Substitutions in a minibinder against a metal-dependent hydrolase

The target was a metal-dependent hydrolase from Gammaproteobacteria. Its site was a broad, mostly helical surface on which nonpolar patches lay among many charged side chains.

Target sequence: MNAPAFAIEPVRRNFKFPLKKSKITHWNGAGRNFTNFLNALSVFFPEGERFFIDSVRNYRDQITAPQLKRDVSAFIGQEAFHSREHVEYNNALAEAGFPVEAYEKVVAILLDNIKERTPKAFQLSITVALEHITAILANGVLETPEAMEGSDEGYVALWHWHALEETEHKAVAFDVFNQVVGGGLGSYLLRTGAFTFANAVFWPAVAAVYLDILRRDKQLSNLKGWRATYDNMWGKNGILKLIIPDWLDYYKPGFHPWDHDNRHLLKRVEEIIAVVGAPKTKATKKTTKKVSKKSQPQEDNV

Starting sequence of the 70-residue binder: MFFFFFNPDSIFEIFKDIFDVLSGRDSGYDFPRFHDPQDLVDFFFDDRDFEEFKEYYGDSEEDFIDEFLD

Predicted complex (target, then binder):
């Protein structure tokens, strides 16, 4: 497994997304069935990101490469902001009457049983597997503007921001795995076995939450909604269809996440800024009083 | 490799807990979850991580936490 020829350091971006809560069930232009698929994914993120951080922290003192140490810290920072914004997103879903706490318990039951019953190397391998799944989905979302056509711009900005940062840090956990577990046949079987396990466990869990959301939103019999959702997922340019090659690539013995060089997508941070403004930082938060020179003439000056 | 770490009884208990929760019953399962932004602060900002965030965002722990929670 080769390090990429380029260096990507994740960038912490403190965006806040004041979502229109009244649109939580129908913000996506393809309708409620597709909207609620994305809502179901959001439910998994806070607990999933907690698991990711725990699994990486198990090995943090064994990380010797200075750049990887910095990348891990930046990754943790990005996940902190993702969790904050997705908790607010999930609160909007709960306020709409959906049993979000129950859904979060489903996720926690699955992840805590993995944490309690499996070795730390397998837990890290699950994080690497789920980070790959999220990264290829992120690429699919960013490469498929049709899936967001006619959608509320605030929701689109949040999802694109998260996708951009999943792309940015897609190799961090993988690089930790390579350093602390190593290479060879045993490591290969561990990470690919964990990937198979993660897909076998988490896709059915997502489907269960998703179908319950659709049932409560009274969309299970919405044939047009199902058709629109199928078209977005599996149609000609469907997101799930698009990710199949990258999904299969994970099984290649020499796989690395940056074998798919999608760095050009990172420039799209400007689209997010155009919608919600610049991310807060100490320098951005410091108000310099945007005192533009007075372009209007001053009658009494001077 | 699929379920090497889980025996059939453990798998049954996991599915039972999930079914109970989805059916609206109290599974008795308790977990530290992010109920509010303070839970996130408590999780993400241990000493090592906080020092990097503090250096990035500036002047005091309180100022950064206020910004994060705002």
């Amino acid at each position: 497994m080769n390090a990429p020829a380029f260096a990507i350091e994740p960038v912490r971006r403190n965006f806040k997304f004041p979502l229109k809560k009244s649109k939580i069930t129908h913000w996506n232009g393809a309708g409620r069935n597709f909207t609620n698929f994305l809502n179901a994914l959001s439910v998994f993120f806070p607990e999933g990101e907690r698991f990711f951080i725990d699994s990486v922290r198990n090995y943090r003192d064994q990380i010797t490469a200075p750049q990887l140490k910095r990348d891990v810290s930046a990754f943790i920072g990005q996940e902190a902001f993702h969790s904050r914004e997705h908790v607010e997103y999930n609160n909007a879903l709960a306020e709409a009457g959906f049993p979000v706490e129950a859904y979060e318990k489903v996720v926690a039951i699955l992840l805590d049983n993995i944490k309690e019953r499996t070795p730390k190397a397998f837990q890290l391998s699950i994080t690497v597997a789920l980070e790959h799944i999220t990264a290829i989905l992120a690429n699919g979302v960013l490469e498929t503007p049709e899936a967001m056509e006619g959608s509320d711009e605030g929701y689109v900005a949040l999802w694109h921001w998260h996708a951009l940062e999943e792309t940015e840090h897609k190799a961090v956990a993988f690089d930790v795995f390579n350093q602390v577990v190593g290479g060879g046949l045993g490591s290969y079987l561990l990470r690919t076995g964990a990937f198979t396990f993660a897909n076998a466990v988490f896709w059915p869990a997502v489907a269960a939450v998703y179908l319950d959301i659709l049932r409560r939103d009274k969309q299970l019999s919405n044939l047009k909604g199902w058709r629109a959702t199928y078209d977005n997922m599996w149609g000609k340019n469907g997101i799930l269809k698009l990710i199949i090659p990258d999904w299969l690539d994970y099984y290649k013995p020499g796989f690395h996440p940056w074998d798919h060089d999608n760095r050009h997508l990172l420039k799209r941070v400007e689209e997010i800024i155009a919608v919600v403004g610049a991310p807060k930082t100490k320098a951005t938060k410091k108000t310099t009083k945007k005192v533009s020179k007075k372009s209007q003439p001053q009658e009494d000056n001077v | 490799m699929f379920f090497f770490f889980f025996n059939p009884d453990s798998i049954f208990e996991i599915f039972k807990d999930i079914f109970d929760v989805l059916s609206g019953r109290d599974s008795g399962y308790d977990f530290p979850r992010f109920h509010d932004p303070q839970d996130l602060v408590d999780f993400f900002f241990d000493d090592r991580d906080f020092e990097e965030f503090k250096e990035y965002y500036g002047d005091s722990e309180e100022d950064f936490i206020d910004e994060f929670l705002d």

All structures and binding effects described here were predicted by computation rather than measured. Each step applied one or more substitutions to the running best, initially the starting design.

The I18->R mutant was predicted to bind less avidly than the starting design and was set aside. In the binder's first helix, I18 had rested against target V106, I109 and L110. The variant could not be placed reliably, so its contacts were unknown, although a charged side chain would plausibly suit this nonpolar patch poorly.

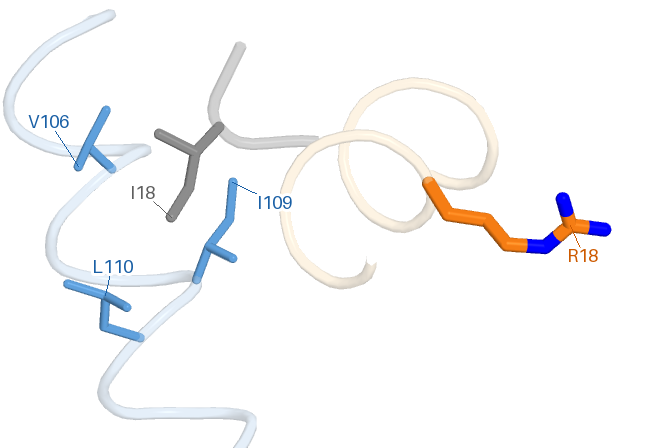
I18->R near target V106, I109 and L110, with the variant laid onto the earlier pose, the old side chain gray, the new one orange and target residues blue. Throughout, dashed lines are the polar contacts of just the one model drawn; the discussion ignores those that don't recur across predictions.

With Y56->F, modelled binding rose, and the variant became the running best. In the third helix, Y56 had touched target T281, whereas F56 lay against target R12, N14 and F81. Removing the hydroxyl may have let the ring settle where it was less exposed to water. Binder M1 and Y57 lost contacts with target F122 and F81, respectively.

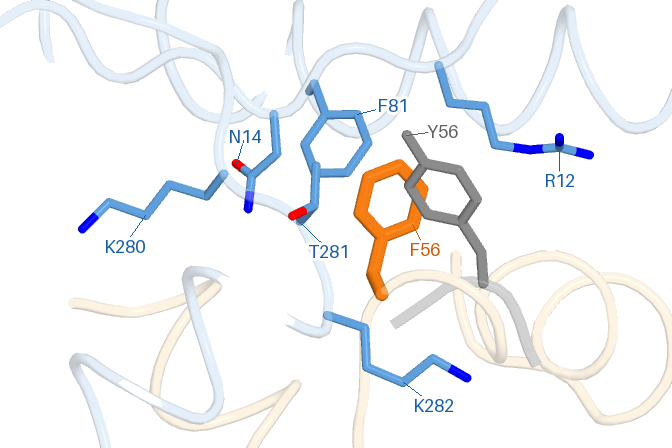
Y56->F near target R12, N14, F81 and T281, with the old binder laid onto the new pose.

Against the running best, F6->Y, L22->F and F64->R together gave weaker predicted binding and were discarded. Binder F6 had nestled among target N113, I114, R117, T118 and F197, and binder F64 against target F81, but neither replacement held a stable contact. Binder F22 kept target Y103 and V106 and added A208 and V209. The lost aromatic packing probably outweighed that gain, though no substitution was tested alone.

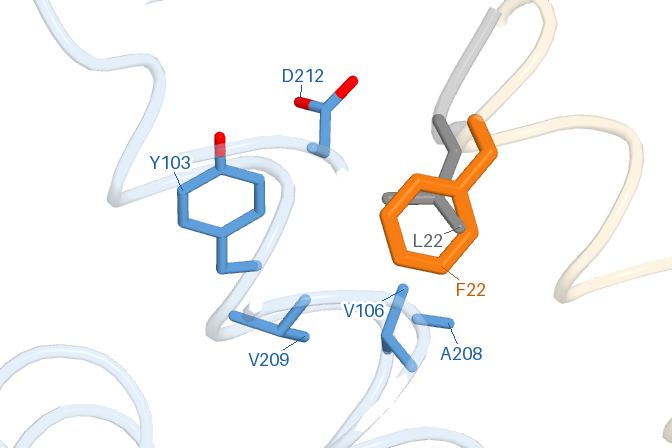
L22->F near target Y103, V106, A208 and V209.

Carrying L40->V, the binder was expected to bind worse than the running best, so leucine stayed. From the second helix, L40 had reached target S83 and R84, while V40 made no lasting contact. Valine, one carbon smaller, was probably too short to span the gap.

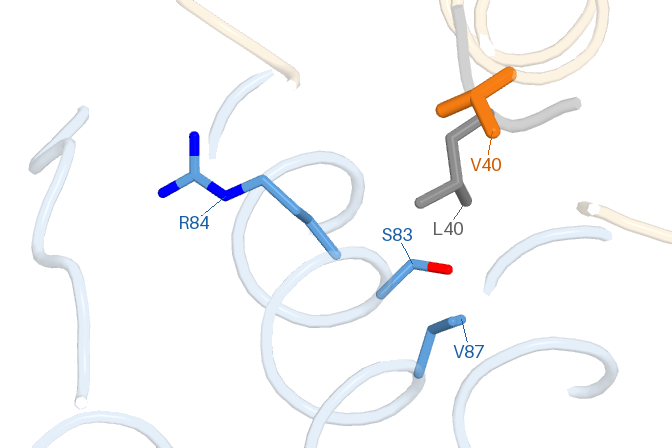
L40->V near target S83, R84 and V87.

The mutant with F2->I and L40->I was predicted to bind about as avidly as the running best and was not adopted. Binder I40 kept target S83 and R84 and added A80 and V87. Binder I2 retained target F197 but lost F122 and G193. A gain and a loss may have cancelled, or neither may have mattered much.

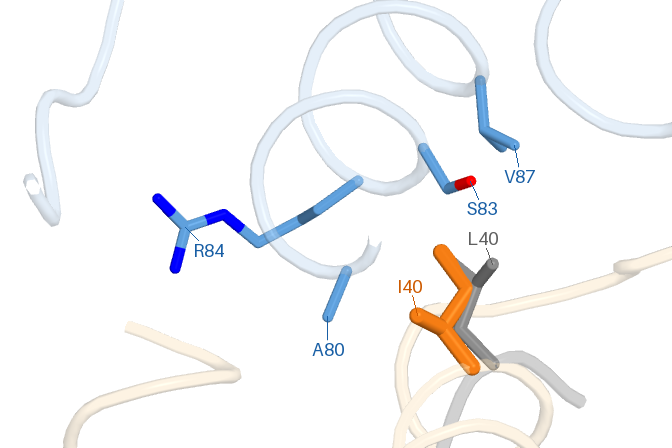
L40->I near target A80, S83, R84 and V87.

When R48->E and D59->E were tried, computed binding rose, and both were carried forward. Binder R48 had formed a salt bridge with target D61 while lying close to the like-charged target R60. E48 reversed that arrangement, pairing with R60 while lying near D61. Binder E59 formed a salt bridge with target R12, where D59 had lacked a steady partner. Better charge matching with these arginines was a plausible cause, but the whole binder also shifted, so neither substitution could take the credit.

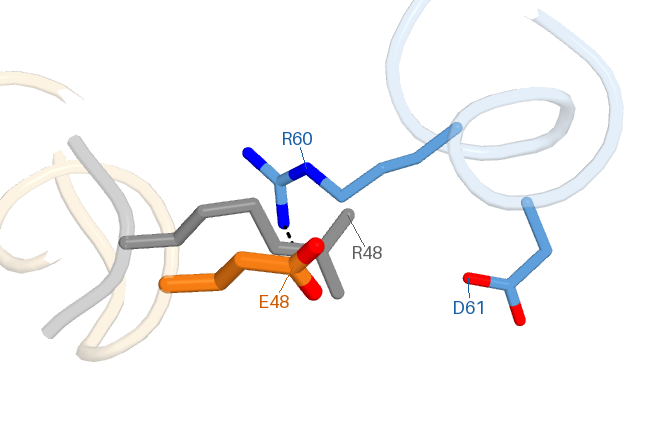
R48->E near target R60 and D61.

Relative to the running best, F6->Y, I18->T and F53->Q gave far weaker predicted binding and were dropped. Binder Y6 kept only target T118 of the neighbors F6 had held. Binder T18 merely grazed target V106 and I109, where I18 had packed against V106 and L110. Binder Q53 replaced a loosely engaged ring and hydrogen-bonded to target R12 and the S73 backbone. Added polarity at positions 6 and 18 probably cost more than those bonds returned.

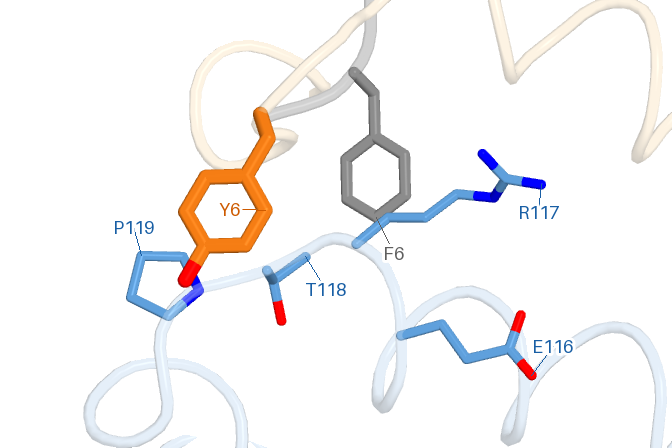
F6->Y near target E116, R117, T118 and P119, with the old binder laid onto the new pose.

Carrying F43->Q, E59->D and E67->D, the binder bound better in the model and became the running best. Binder Q43 hydrogen-bonded to target R50, replacing the packing and backbone hydrogen bond of F43. Position 59 returned to aspartate yet kept its salt bridge with target R12. Binder D67 held target N14 through a backbone hydrogen bond and added a salt bridge with target K285. These polar groups suited their basic neighbors, but their separate effects were unresolved.

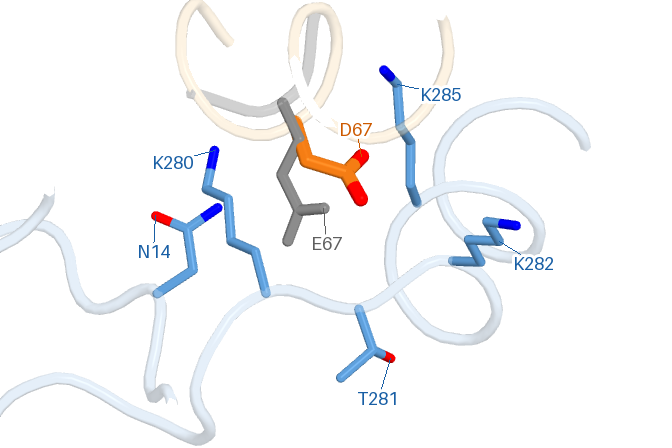
E67->D near target N14, K280 and K285.

The mutant with D46->E, F64->Y and L69->G was predicted to bind far less avidly and was not kept. Binder E46 preserved the salt bridges with target R57 and R60, and binder Y64 stayed on target F81 while adding a hydrogen bond to R12. Binder G69 lost only a glancing contact with target K16. These direct changes explained little of the large drop. Glycine may have loosened the fourth helix, since binder D67 and F68 lost backbone hydrogen bonds with target N14 and R84.

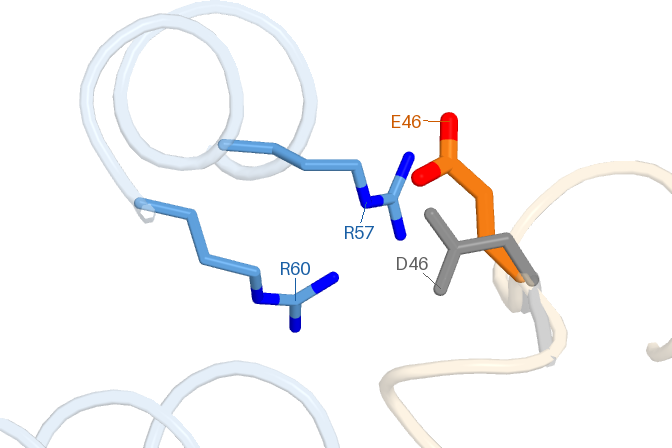
D46->E near target R57 and R60.

With Q43->D, F53->Y and Y57->Q, modelled binding fell steeply, and the running best stood. Binder D43 formed a salt bridge with target R50, and binder Y53 touched target S73 and hydrogen-bonded to the G77 backbone. Binder Y57 had lain against target R12, R70 and A74 and bonded to the R70 backbone, whereas Q57 offered only a hydrogen bond to R12. Loss of that ring was a possible cause, though it was not isolated.

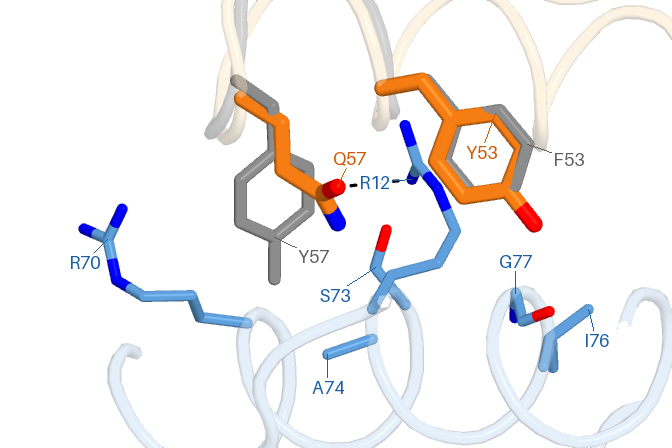
Y57->Q and F53->Y near target R12, R70, S73, A74 and G77.

Compared with the running best, F34->I and L40->I gave stronger predicted binding, and both were retained. Binder I34 kept target P46, E47 and R50 but gave up V87, while binder I40 added target A80 to S83 and R84. L40->I had brought no net gain alongside F2->I, so the benefit here could have come from I34, from the pairing, or from an I40 effect that was previously masked.

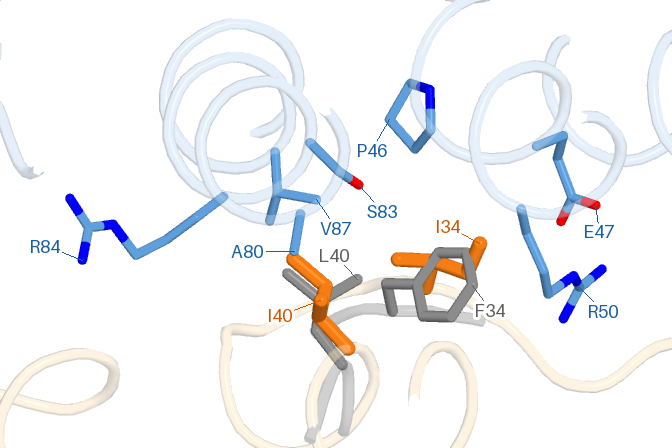
F34->I and L40->I near target P46, E47, R50, A80, S83, R84 and V87.

Carrying I34->R, Q43->E and D46->E, the binder was expected to bind worse, and the running best was unchanged. Binder R34 formed salt bridges with target E47 and D112, but left P46 and brought positive charge close to target R50. Binder E43 paired with R50, and binder E46 kept the existing salt bridges. Repulsion may have unsettled the loop around position 34, where binder R33 lost its salt bridge with target E101 and binder H35 its backbone hydrogen bond with target N91.

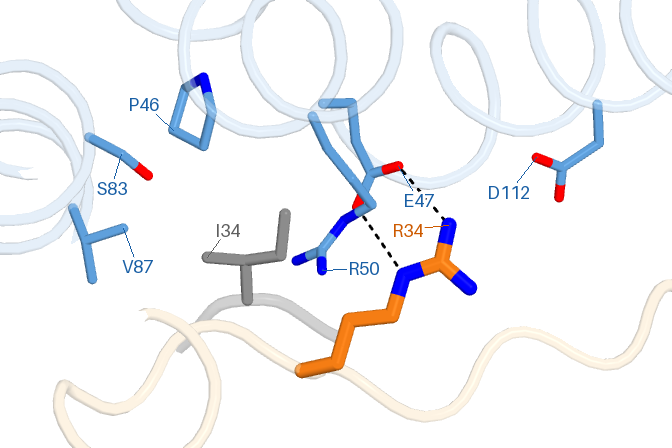
I34->R near target P46, E47, R50 and D112.

The mutant with Q43->Y and E62->Y was predicted to bind far less avidly and was discarded. Binder Y43 leaned on target R50 without the hydrogen bond of Q43, and position 62 had no stable target contact before or after. Losing that bond and a negative charge may have contributed, but the contacts did not account for the size of the drop.

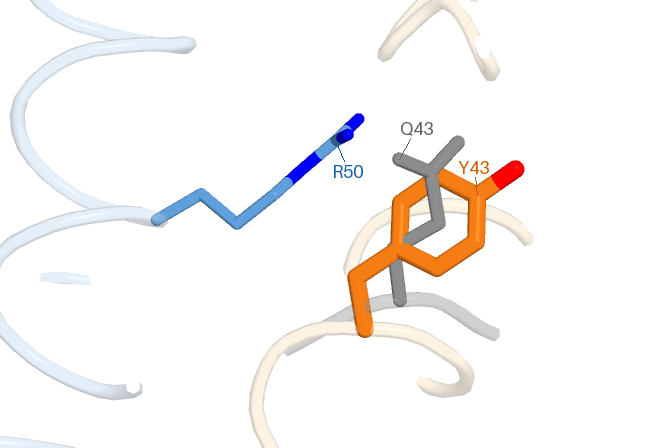
Q43->Y near target R50.

When V21->T and Y57->F were tried, computed binding held roughly steady, and neither was adopted. Binder T21, similar in shape to valine, kept target A102, K105 and V106. Binder F57 kept target R12, R70, S73 and A74 but lost the hydrogen bond to the R70 backbone. Together with the glutamine variant, this suggested that the ring at position 57 mattered more than its hydroxyl.

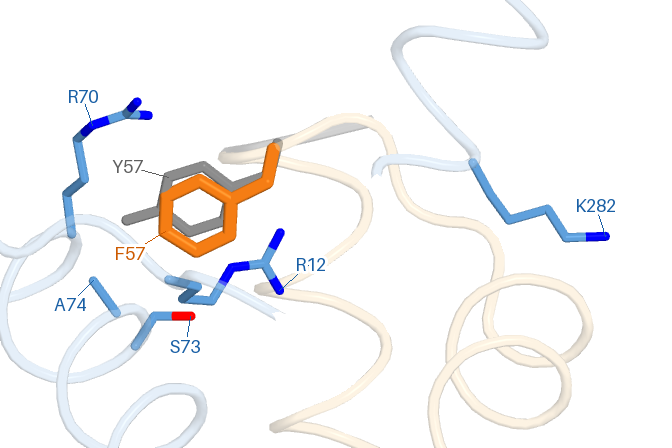
Y57->F near target R12, R70, S73 and A74.

The overall best design carried F34->I, L40->I, F43->Q, R48->E, Y56->F and E67->D. It was predicted to bind far better than the starting design, and its interface was modelled with confidence.

Final sequence: MFFFFFNPDSIFEIFKDIFDVLSGRDSGYDFPRIHDPQDIVDQFFDDEDFEEFKEFYGDSEEDFIDDFLD

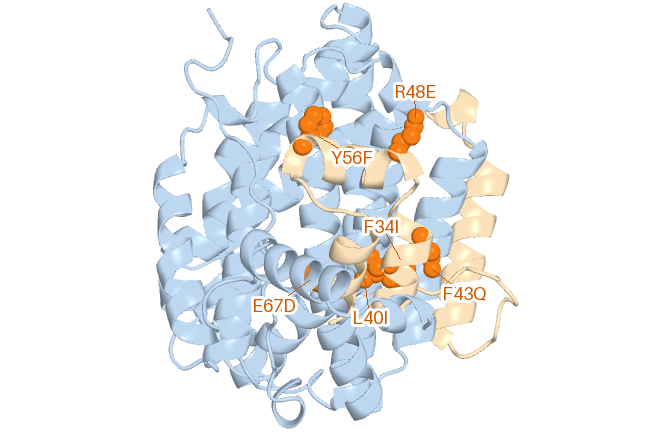
The final complex, with the target pale blue, the binder pale orange and side chains that differ from the start as orange spheres.

Overall, the predictions favored nonpolar side chains on the target's nonpolar patches: binder F6 against target I114 and F197, binder I18 against target V106 and L110, and binder F44, F64 and F68 around target A80 and F81. Position 40 appeared to need the reach of leucine or isoleucine, and isoleucine served at 34. Phenylalanine was preferred to tyrosine at 56, although its neighbors later changed to target K69, R70 and S73, while either ring seemed acceptable at 57. Polar and acidic groups suited the target's basic residues, with binder Q43 at target R50, binder D46, E48 and D49 around target R57 and R60, and binder D59 at target R12.

The predictions argued most directly against arginine at binder position 18 and valine at 40. Less certainly, because they came in combinations, they disfavored tyrosine at 6, threonine at 18, arginine at 34 or 64, an acid or tyrosine at 43, glutamate at 46, glutamine at 57 and glycine at 69. New salt bridges and hydrogen bonds did not guarantee better predicted binding, particularly where established packing was lost.